# Editing a minibinder against a Mut7-C RNase domain

A tryptophan on a target loop, touched by two helices of the starting binder, is the landmark of this site. The target is the Mut7-C RNase domain-containing protein of Thermogymnomonas acidicola, and the binder is a helical miniprotein of 66 residues. All structures and outcomes here come from a structural model and remain predictions, untested by experiment.

Target sequence: MARGFMADGMLGRLCRWMRLLGYDVTYAGSEKEDAEILRECESRGLFLLTRDRELSRRYRESMYLESDDWRRQLAQVMAAFPPERSAMFTRCPLCNSSLVAVGNGEVSSLVPDGVLERHDRFYRCTGCGKVYWEGSHFRNIKGEIDRLRGTDEDHRQ

Starting binder: MTLEEFFKNNIKLAIENGEIKKPKEVAEIVEDMIEMPVGDLPKEKKKKLIKKLIKIGKELLKEKNQ

Modelled complex:
Amino acid sequence: MARGFMADGMLGRLCRWMRLLGYDVTYAGSEKEDAEILRECESRGLFLLTRDRELSRRYRESMYLESDDWRRQLAQVMAAFPPERSAMFTRCPLCNSSLVAVGNGEVSSLVPDGVLERHDRFYRCTGCGKVYWEGSHFRNIKGEIDRLRGTDEDHRQ
Amino acid sequence: MTLEEFFKNNIKLAIENGEIKKPKEVAEIVEDMIEMPVGDLPKEKKKKLIKKLIKIGKELLKEKNQ
């Protein structure tokens, strides 16, 4: 299966959460026209995620997402394209660039007061420069993903 | 720096990089930003911070578009 995805303009939240799981997702934005979306998908070999049934019919490597709930959308994607557990936090949810591990000294002026005292693992986006850390947000994201995956893993045995 | 300044800086970067182009995108991204890094804040403090950052982000976007 193609590893690159295109998310249409109605799927901004799905796009960001998929990036957190390590998927490579290009976001069309609210301004990109259907023809431009299809041209980019075709030229780059991207798998299209869309809430537009007609757009999905025009491009074979696509998925129509019926629900308007991002959690149900993510579950549908994960069922068809299972995520790698090791890929979480390797890709920036805001800009899709790679994250790299960085030392405390490199981020001391870039994080809120108290964060350096409570956390010791930091990542920085190679594209937009945003800093992330492992802590409460990591646990929140992991918990959401576990809720979406729980019944499938329970049935594997 | 404060949590507010941290998130304001991130919103500013997102606008400069073209990740936020419309006012409704400010609200969506602020909500996601708060959910992602600030899991231990009480719900009411999250709501207050979100509302404030959406207002700040829309004003920053307006300034960029002048």
């Amino acid at each position: 299966m193609a590893r690159g995805f295109m998310a249409d303009g109605m799927l901004g939240r799905l796009c960001r959460w998929m990036r957190l799981l390590g998927y490579d997702v290009t976001y069309a934005g609210s301004e990109k026209e259907d023809a431009e979306i299809l041209r980019e998908c075709e030229s780059r070999g991207l798998f299209l995620l869309t809430r537009d049934r007609e757009l999905s019919r025009r491009y074979r490597e696509s998925m129509y997402l019926e629900s308007d709930d991002w959690r149900r959308q993510l579950a549908q994607v994960m069922a068809a394209f299972p995520p790698e557990r090791s890929a979480m936090f390797t890709r920036c949810p805001l800009c899709n660039s790679s994250l790299v591990a960085v030392g405390n000294g490199e981020v001391s002026s870039l994080v809120p007061d108290g964060v350096l005292e409570r956390h010791d693992r930091f990542y920085r986006c190679t594209g937009c420069g945003k800093v992330y850390w492992e802590g409460s947000h990591f646990r929140n994201i992991k918990g959401e993903i576990d809720r979406l995956r729980g019944t499938d893993e329970d049935h594997r045995q | 720096m404060t949590l507010e300044e941290f998130f304001k800086n991130n919103i500013k970067l997102a606008i400069e990089n073209g990740e936020i182009k419309k006012p409704k995108e400010v609200a969506e991204i602020v909500e996601d930003m708060i959910e992602m890094p600030v899991g231990d804040l009480p719900k009411e403090k999250k709501k207050k911070l979100i509302k404030k950052l959406i207002k700040i982000g829309k004003e920053l976007l307006k300034e960029k578009n002048q």

The tryptophan is target W133, lying between binder F6 in helix 1 and P37 in helix 2. The binder's N-terminal region covers target L110, V111 and P112 and hydrogen bonds to D113. Further along, binder N10 meets target K130, and binder D32 forms salt bridges with target R13 and R16. Each design below is made from, and compared with, the current lead, initially the starting binder.

## 1. I29E/P37F

With I29E/P37F, both in helix 2, predicted binding is weaker. Binder E29 replaces a nonpolar contact with target R16 by a salt bridge, and F37 keeps the proline's contact with target W133 while reaching Y132. Although both changes look chemically reasonable, the pair is dropped, and the contacts do not reveal which edit is costly.

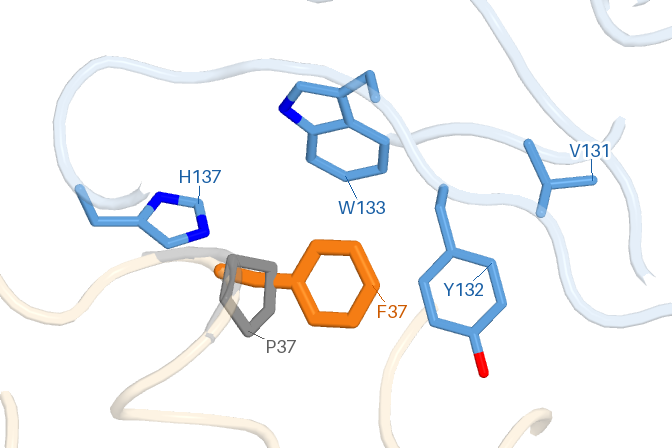
P37F beside target V131, Y132, W133 and H137, with the old side chain gray, the new one orange and target residues blue. Dashes in these pictures mark polar contacts in a single prediction; a bond that most other predictions lack is treated as absent in the text.

## 2. G39I

G39I, in the loop after helix 2, leaves predicted binding about the same. The glycine backbone hydrogen bonds to target S136, whereas the isoleucine rests against target W133 instead, and binder P37 gains contact with target F138. Added nonpolar contact may simply offset the lost bond. Glycine stays.

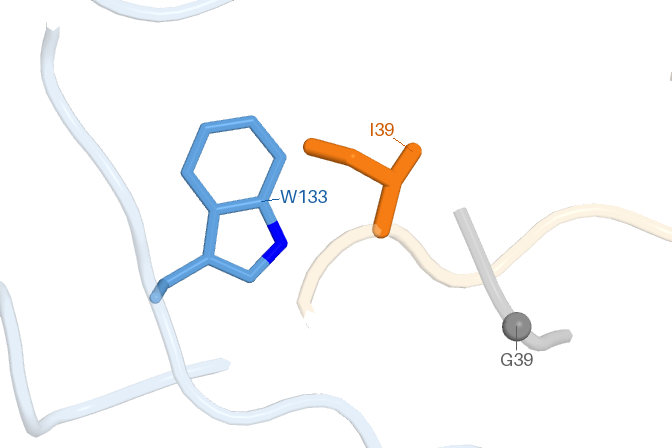
G39I near target W133, with the old binder superimposed on the new pose.

## 3. N10Y/K46I

N10Y/K46I scores below the current lead and is set aside. In helix 1, the tyrosine retains the asparagine's contact with target K130 and extends to Y132. Position 46, in helix 3, has no lasting target contact as lysine or isoleucine. The larger aromatic footprint does not explain the decline, which could come from either edit.

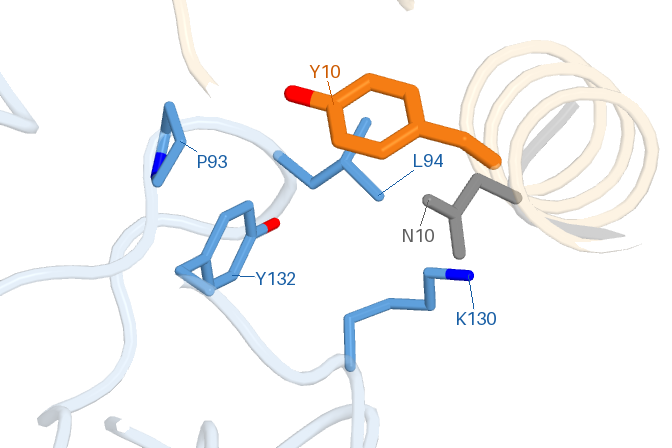
N10Y with target P93, L94, K130 and Y132.

## 4. N10Q/L53M

Predicted binding is stronger with N10Q/L53M, which becomes the current lead. Glutamine lies against target K130 as asparagine does, keeping the amide but adding reach. Position 53, in helix 3, stays off the interface.

Elsewhere, binder K22 gains a hydrogen bond to target S30, and binder E31 a salt bridge to target R13. Binder D32 hydrogen bonds to target W17 while losing some packing against R16. The binder may be seated slightly differently, but neither edit can be credited alone.

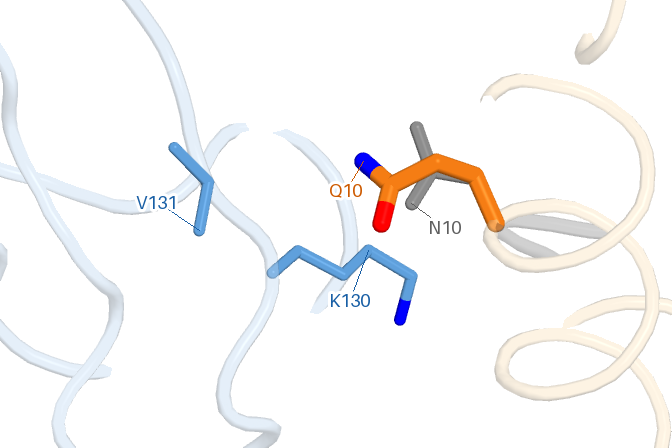
N10Q beside target K130 and V131.

## 5. N17D

N17D, in helix 1, weakens predicted binding. The asparagine only grazes target C128 and K130. Aspartate forms a salt bridge with K130, but binder E19 loses its own bridge to that lysine. The carboxylates seem to compete for the same partner, so the new charge only relocates an interaction. Asparagine is retained.

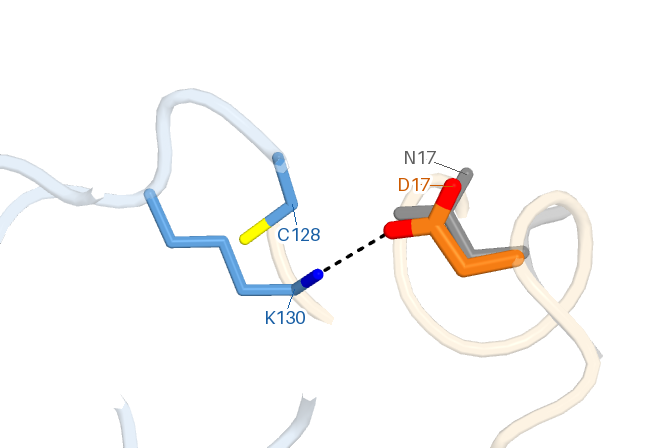
N17D near target C128 and K130.

## 6. L13W/V38T

L13W/V38T falls below the current lead and is not kept. In helix 1, tryptophan extends the leucine's contact with target K130 to C95 and C128, while threonine in the loop gives up the valine's faint contact with target W133. Binder E19 loses its interactions with target L94 and K130, and binder K22 its bond to target S30. The bulky indole may displace the loop carrying those binder residues, although V38T could also contribute.

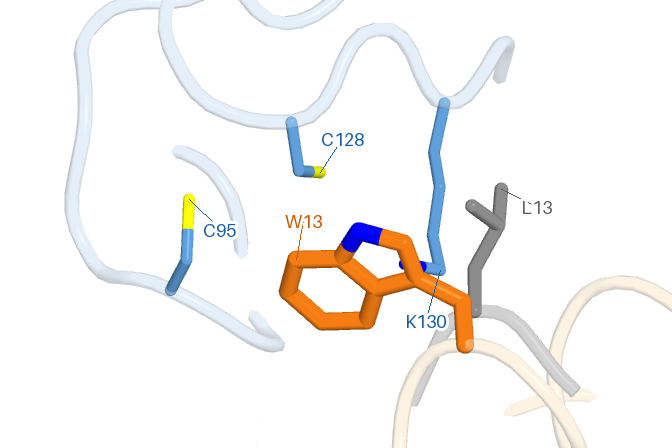
L13W against target C95, C128 and K130.

## 7. K22V/E35M

K22V/E35M scores far below the current lead and is discarded. In the lead, binder K22 hydrogen bonds from its loop to target S30, and E35 in helix 2 lies against target W17 and H137. Both edits replace a charge with a nonpolar side chain, and valine cannot make the lysine's side-chain bond. The model cannot place this binder reliably, so its new contacts and the cause of the drop are uncertain.

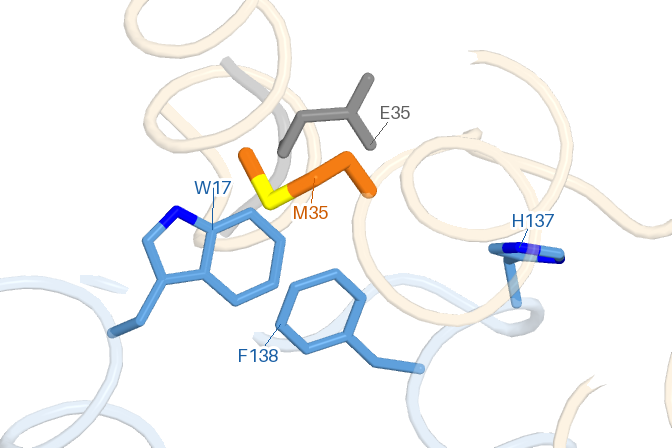
E35M with target W17, H137 and F138.

## 8. E35N/K46Y

E35N/K46Y scores level with the current lead, which stays. The shorter asparagine keeps contact with target H137 but loses W17. Tyrosine reaches H137 from helix 3, where lysine only brushes target S136. Binder Q10 also gains a hydrogen bond to the backbone of target V131, while binder I29 leaves target R16. These gains and losses may cancel.

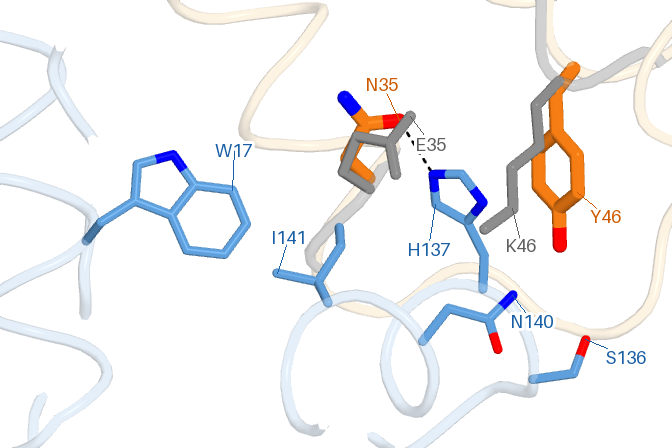
E35N/K46Y near target W17, S136, H137, N140 and I141.

## 9. E35Q

Predicted binding is essentially unchanged by E35Q, which is not adopted. Glutamine has the glutamate's length without its charge, and it loses target W17 and only skims H137. Binder M36 also loses target L20, while binder E28 gains packing against target R16. Together with the previous design, this suggests that position 35 does not need a negative charge.

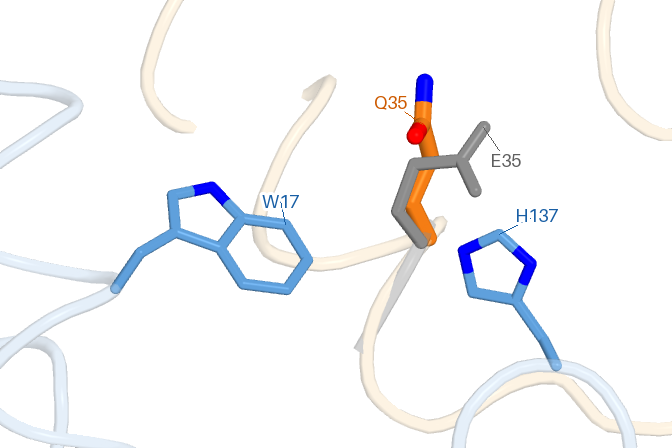
E35Q beside target W17 and H137.

## 10. F6L/K21F

F6L/K21F makes predicted binding much weaker and is dropped. Binder F6 spans target L110, V111, P112 and W133, whereas leucine reaches only W133, and binder M1 loses its hydrogen bonds to target D113. In the loop, F21 still touches target E31 but cannot form the lysine's salt bridge. A smaller side chain at position 6 plausibly loosens the whole N-terminal region, though the lost bridge may share the blame.

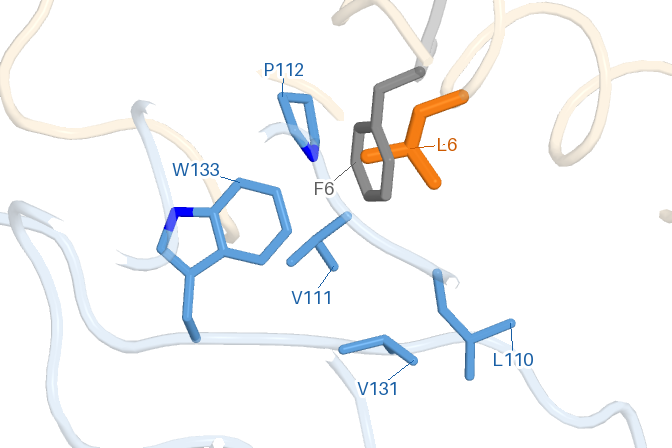
F6L with target L110, V111, P112, V131 and W133.

## 11. E31D

The helix 2 edit E31D scores below the current lead, so glutamate stays. Both acids form a salt bridge with target R13, and binder D40 even gains one with target R118. The contacts therefore leave the result unexplained. Aspartate's shorter reach and lower helix propensity are possible causes.

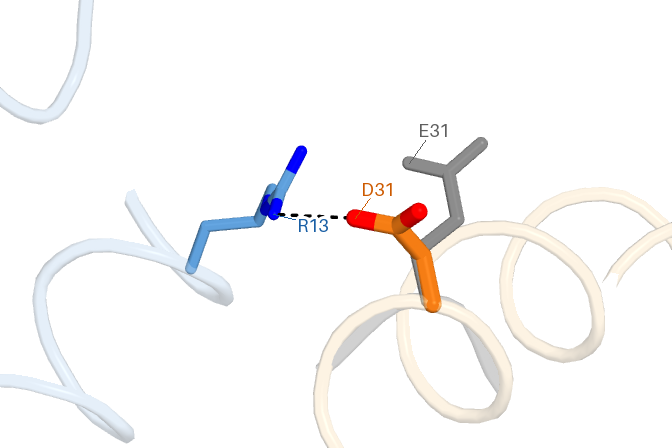
E31D facing target R13.

## 12. E28D/D32E

Predicted binding is far weaker with E28D/D32E, which is not carried forward. In the lead, binder E28 hydrogen bonds to target R13 and forms a salt bridge with R16, while binder D32 bridges both arginines and hydrogen bonds to target W17. The edits preserve charge but exchange side-chain lengths along helix 2. No dependable binding arrangement emerges, so it is only an inference that this network needs precise reach at one or both positions.

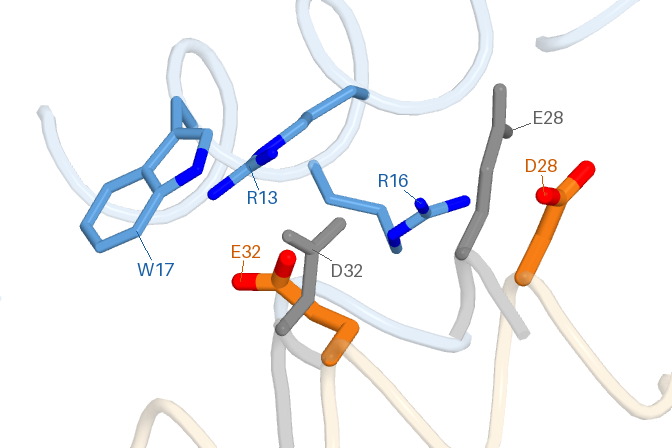
E28D/D32E with target R13, R16 and W17.

## 13. I20L

I20L scores above the current lead and replaces it. Neither side chain at this loop position stays in contact with the target, and the only interface change is that binder I29 loses target R16. The contacts do not account for the gain. Leucine, lacking isoleucine's branch next to the backbone, may better suit the binder's own loop.

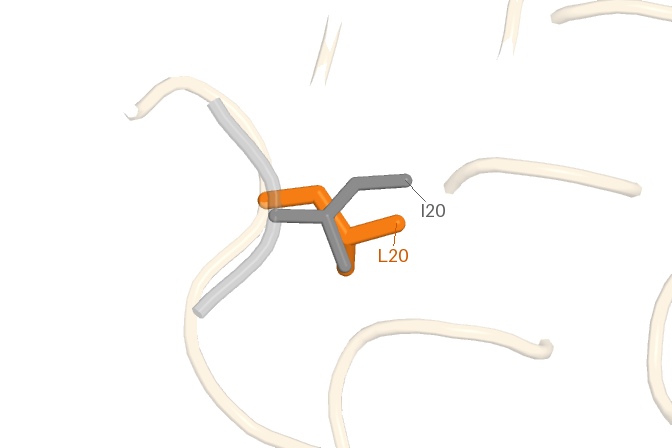
I20L, with no target residue near enough to be drawn.

## 14. L3V

L3V makes no clear difference to predicted binding, and leucine is kept. Both residues sit against target P112 from the start of helix 1. This edge of the nonpolar patch appears to accept a slightly smaller aliphatic side chain.

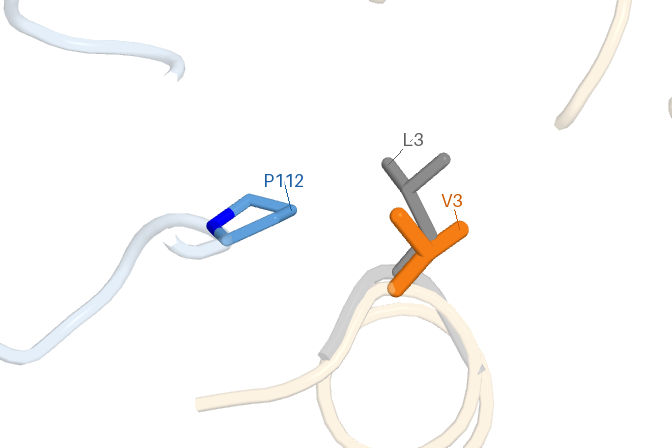
L3V beside target P112.

## 15. N17M/E28M

With N17M/E28M, predicted binding is weaker, and the lead stands. Binder M17 makes fuller contact with target C128 than asparagine does. Binder M28 retains packing and a backbone-mediated hydrogen bond with target R13, but loses the salt bridge to R16, and binder F6 loses target L110. Removing an acid beside the arginines is a plausible cost, though N17M may also matter.

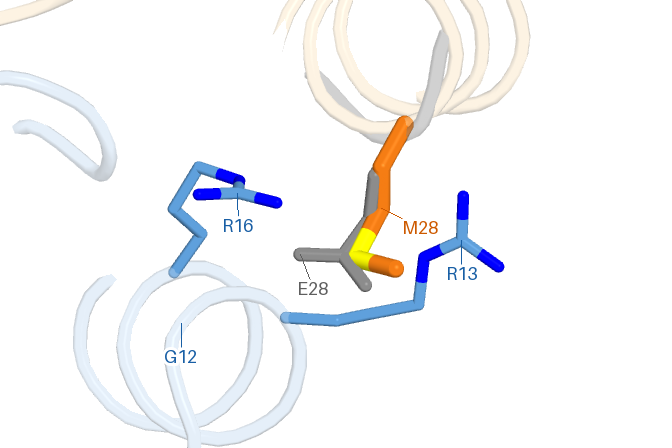
E28M near target G12, R13 and R16.

## 16. K21N

K21N scores about even with the current lead and is not taken up. In this lead the loop lysine no longer has a persistent target contact, and asparagine makes none either. Its earlier salt bridge with target E31 thus appears not to be a fixed part of the interface.

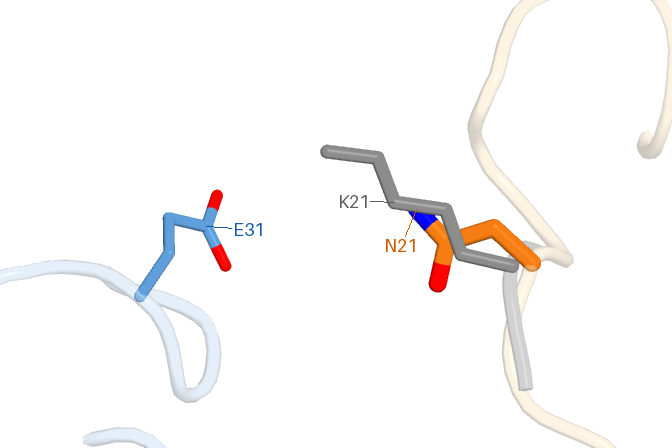
K21N near target E31.

## 17. M1K/P37A

Predicted binding is much stronger with M1K/P37A, the new current lead. Lysine keeps the methionine's contact with target L110 and adds V111, presumably through its aliphatic stem. Backbone-to-backbone bonding with target D113 persists, although another hydrogen bond to D113 is lost. Like proline, A37 rests against target W133 and hydrogen bonds to it through the backbone.

The backbones of binder M36 and G39 gain hydrogen bonds to target H137. Replacing the rigid proline with a small, helix-friendly residue may let the end of helix 2 settle against the target, but the two edits are not tested separately.

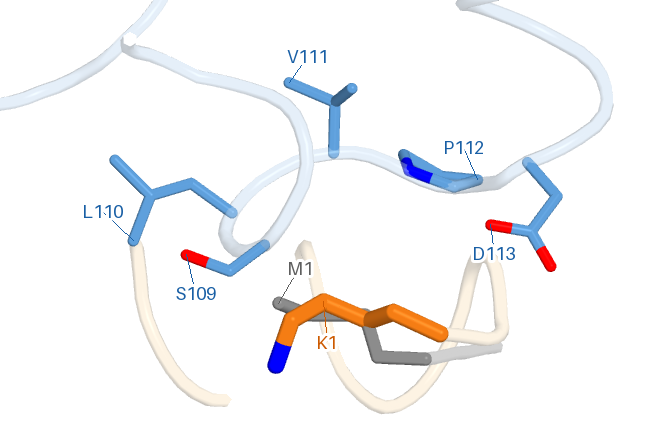
M1K with target S109, L110, V111, P112 and D113.

## 18. A14Y

A14Y, in helix 1, scores far below the current lead, so alanine stays. Alanine makes only glancing contact with target K130, whereas tyrosine reaches target R16 and L94. Meanwhile, binder K1 loses target L110, binder Q10 its bond to the target V131 backbone, and binder E19 its contact with target C95. The ring probably acts as a wedge, shifting helix 1 at the expense of established contacts.

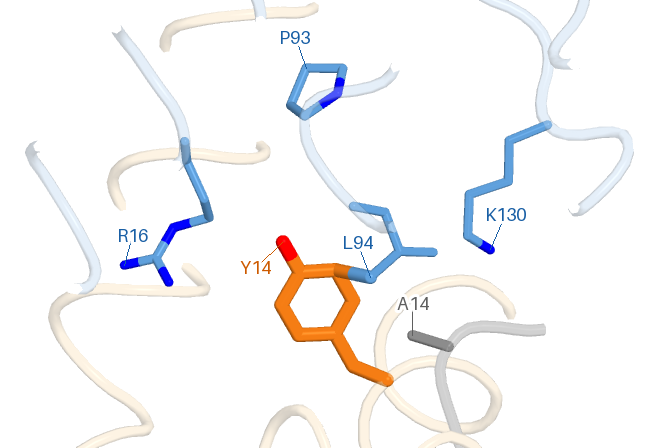
A14Y among target R16, P93, L94 and K130.

## 19. Q10I

Q10I greatly weakens predicted binding and is not kept. Isoleucine still lies against target K130 but has no amide to hydrogen bond with the backbone of target V131. Binder G39 also loses its bond to target H137. This single edit suggests that position 10 benefits from a flexible polar side chain, consistent with the paired results for tyrosine and glutamine.

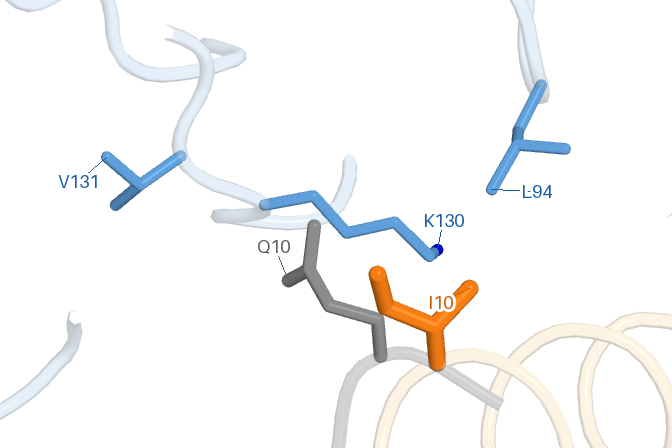
Q10I beside target L94, K130 and V131.

## The final design and what the site favors

The best design overall is design 17, which carries M1K, N10Q, I20L, P37A and L53M. It scores far above the starting binder, and its interface is modelled with confidence.

Final binder: KTLEEFFKNQIKLAIENGELKKPKEVAEIVEDMIEMAVGDLPKEKKKKLIKKMIKIGKELLKEKNQ

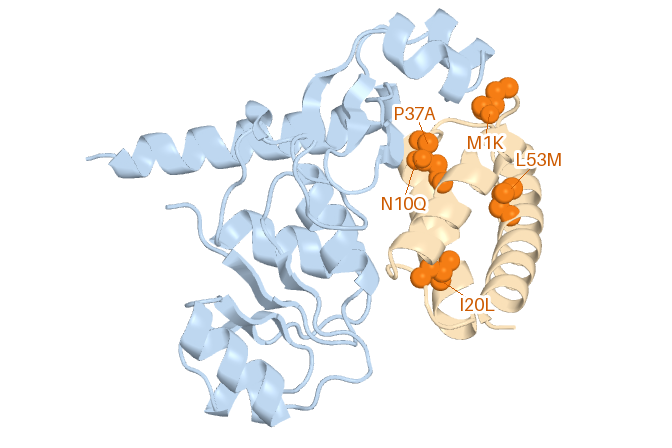
The final complex, with the target pale blue, the binder pale orange and side chains that differ from the start as orange spheres.

The predictions favor acids on helix 2 facing target R13 and R16, with their lengths preserved: glutamate at binder positions 28 and 31, and aspartate at 32. Next to them, binder M36 provides nonpolar contact with target W17, L20 and P93.

Around target W133 and the L110–P112 stretch, they favor phenylalanine at binder position 6, leucine or valine at 3, and K1 together with a small A37, though the evidence for positions 1, 6 and 37 comes from paired edits. Backbone hydrogen bonds to target D113 and H137 support this region.

Near target K130, the preferred arrangement is binder Q10 bonding to the V131 backbone, binder E19 supplying the salt bridge, and a small residue at 14. Leucine is favored at binder position 20 despite lying off the interface, while 21, 35 and 39 tolerate some change.

The predictions argue against large aromatics at binder positions 14 and possibly 10 and 13, a competing acid at 17, and removing the amide at 10. Added contacts count for little here when they displace those already in place.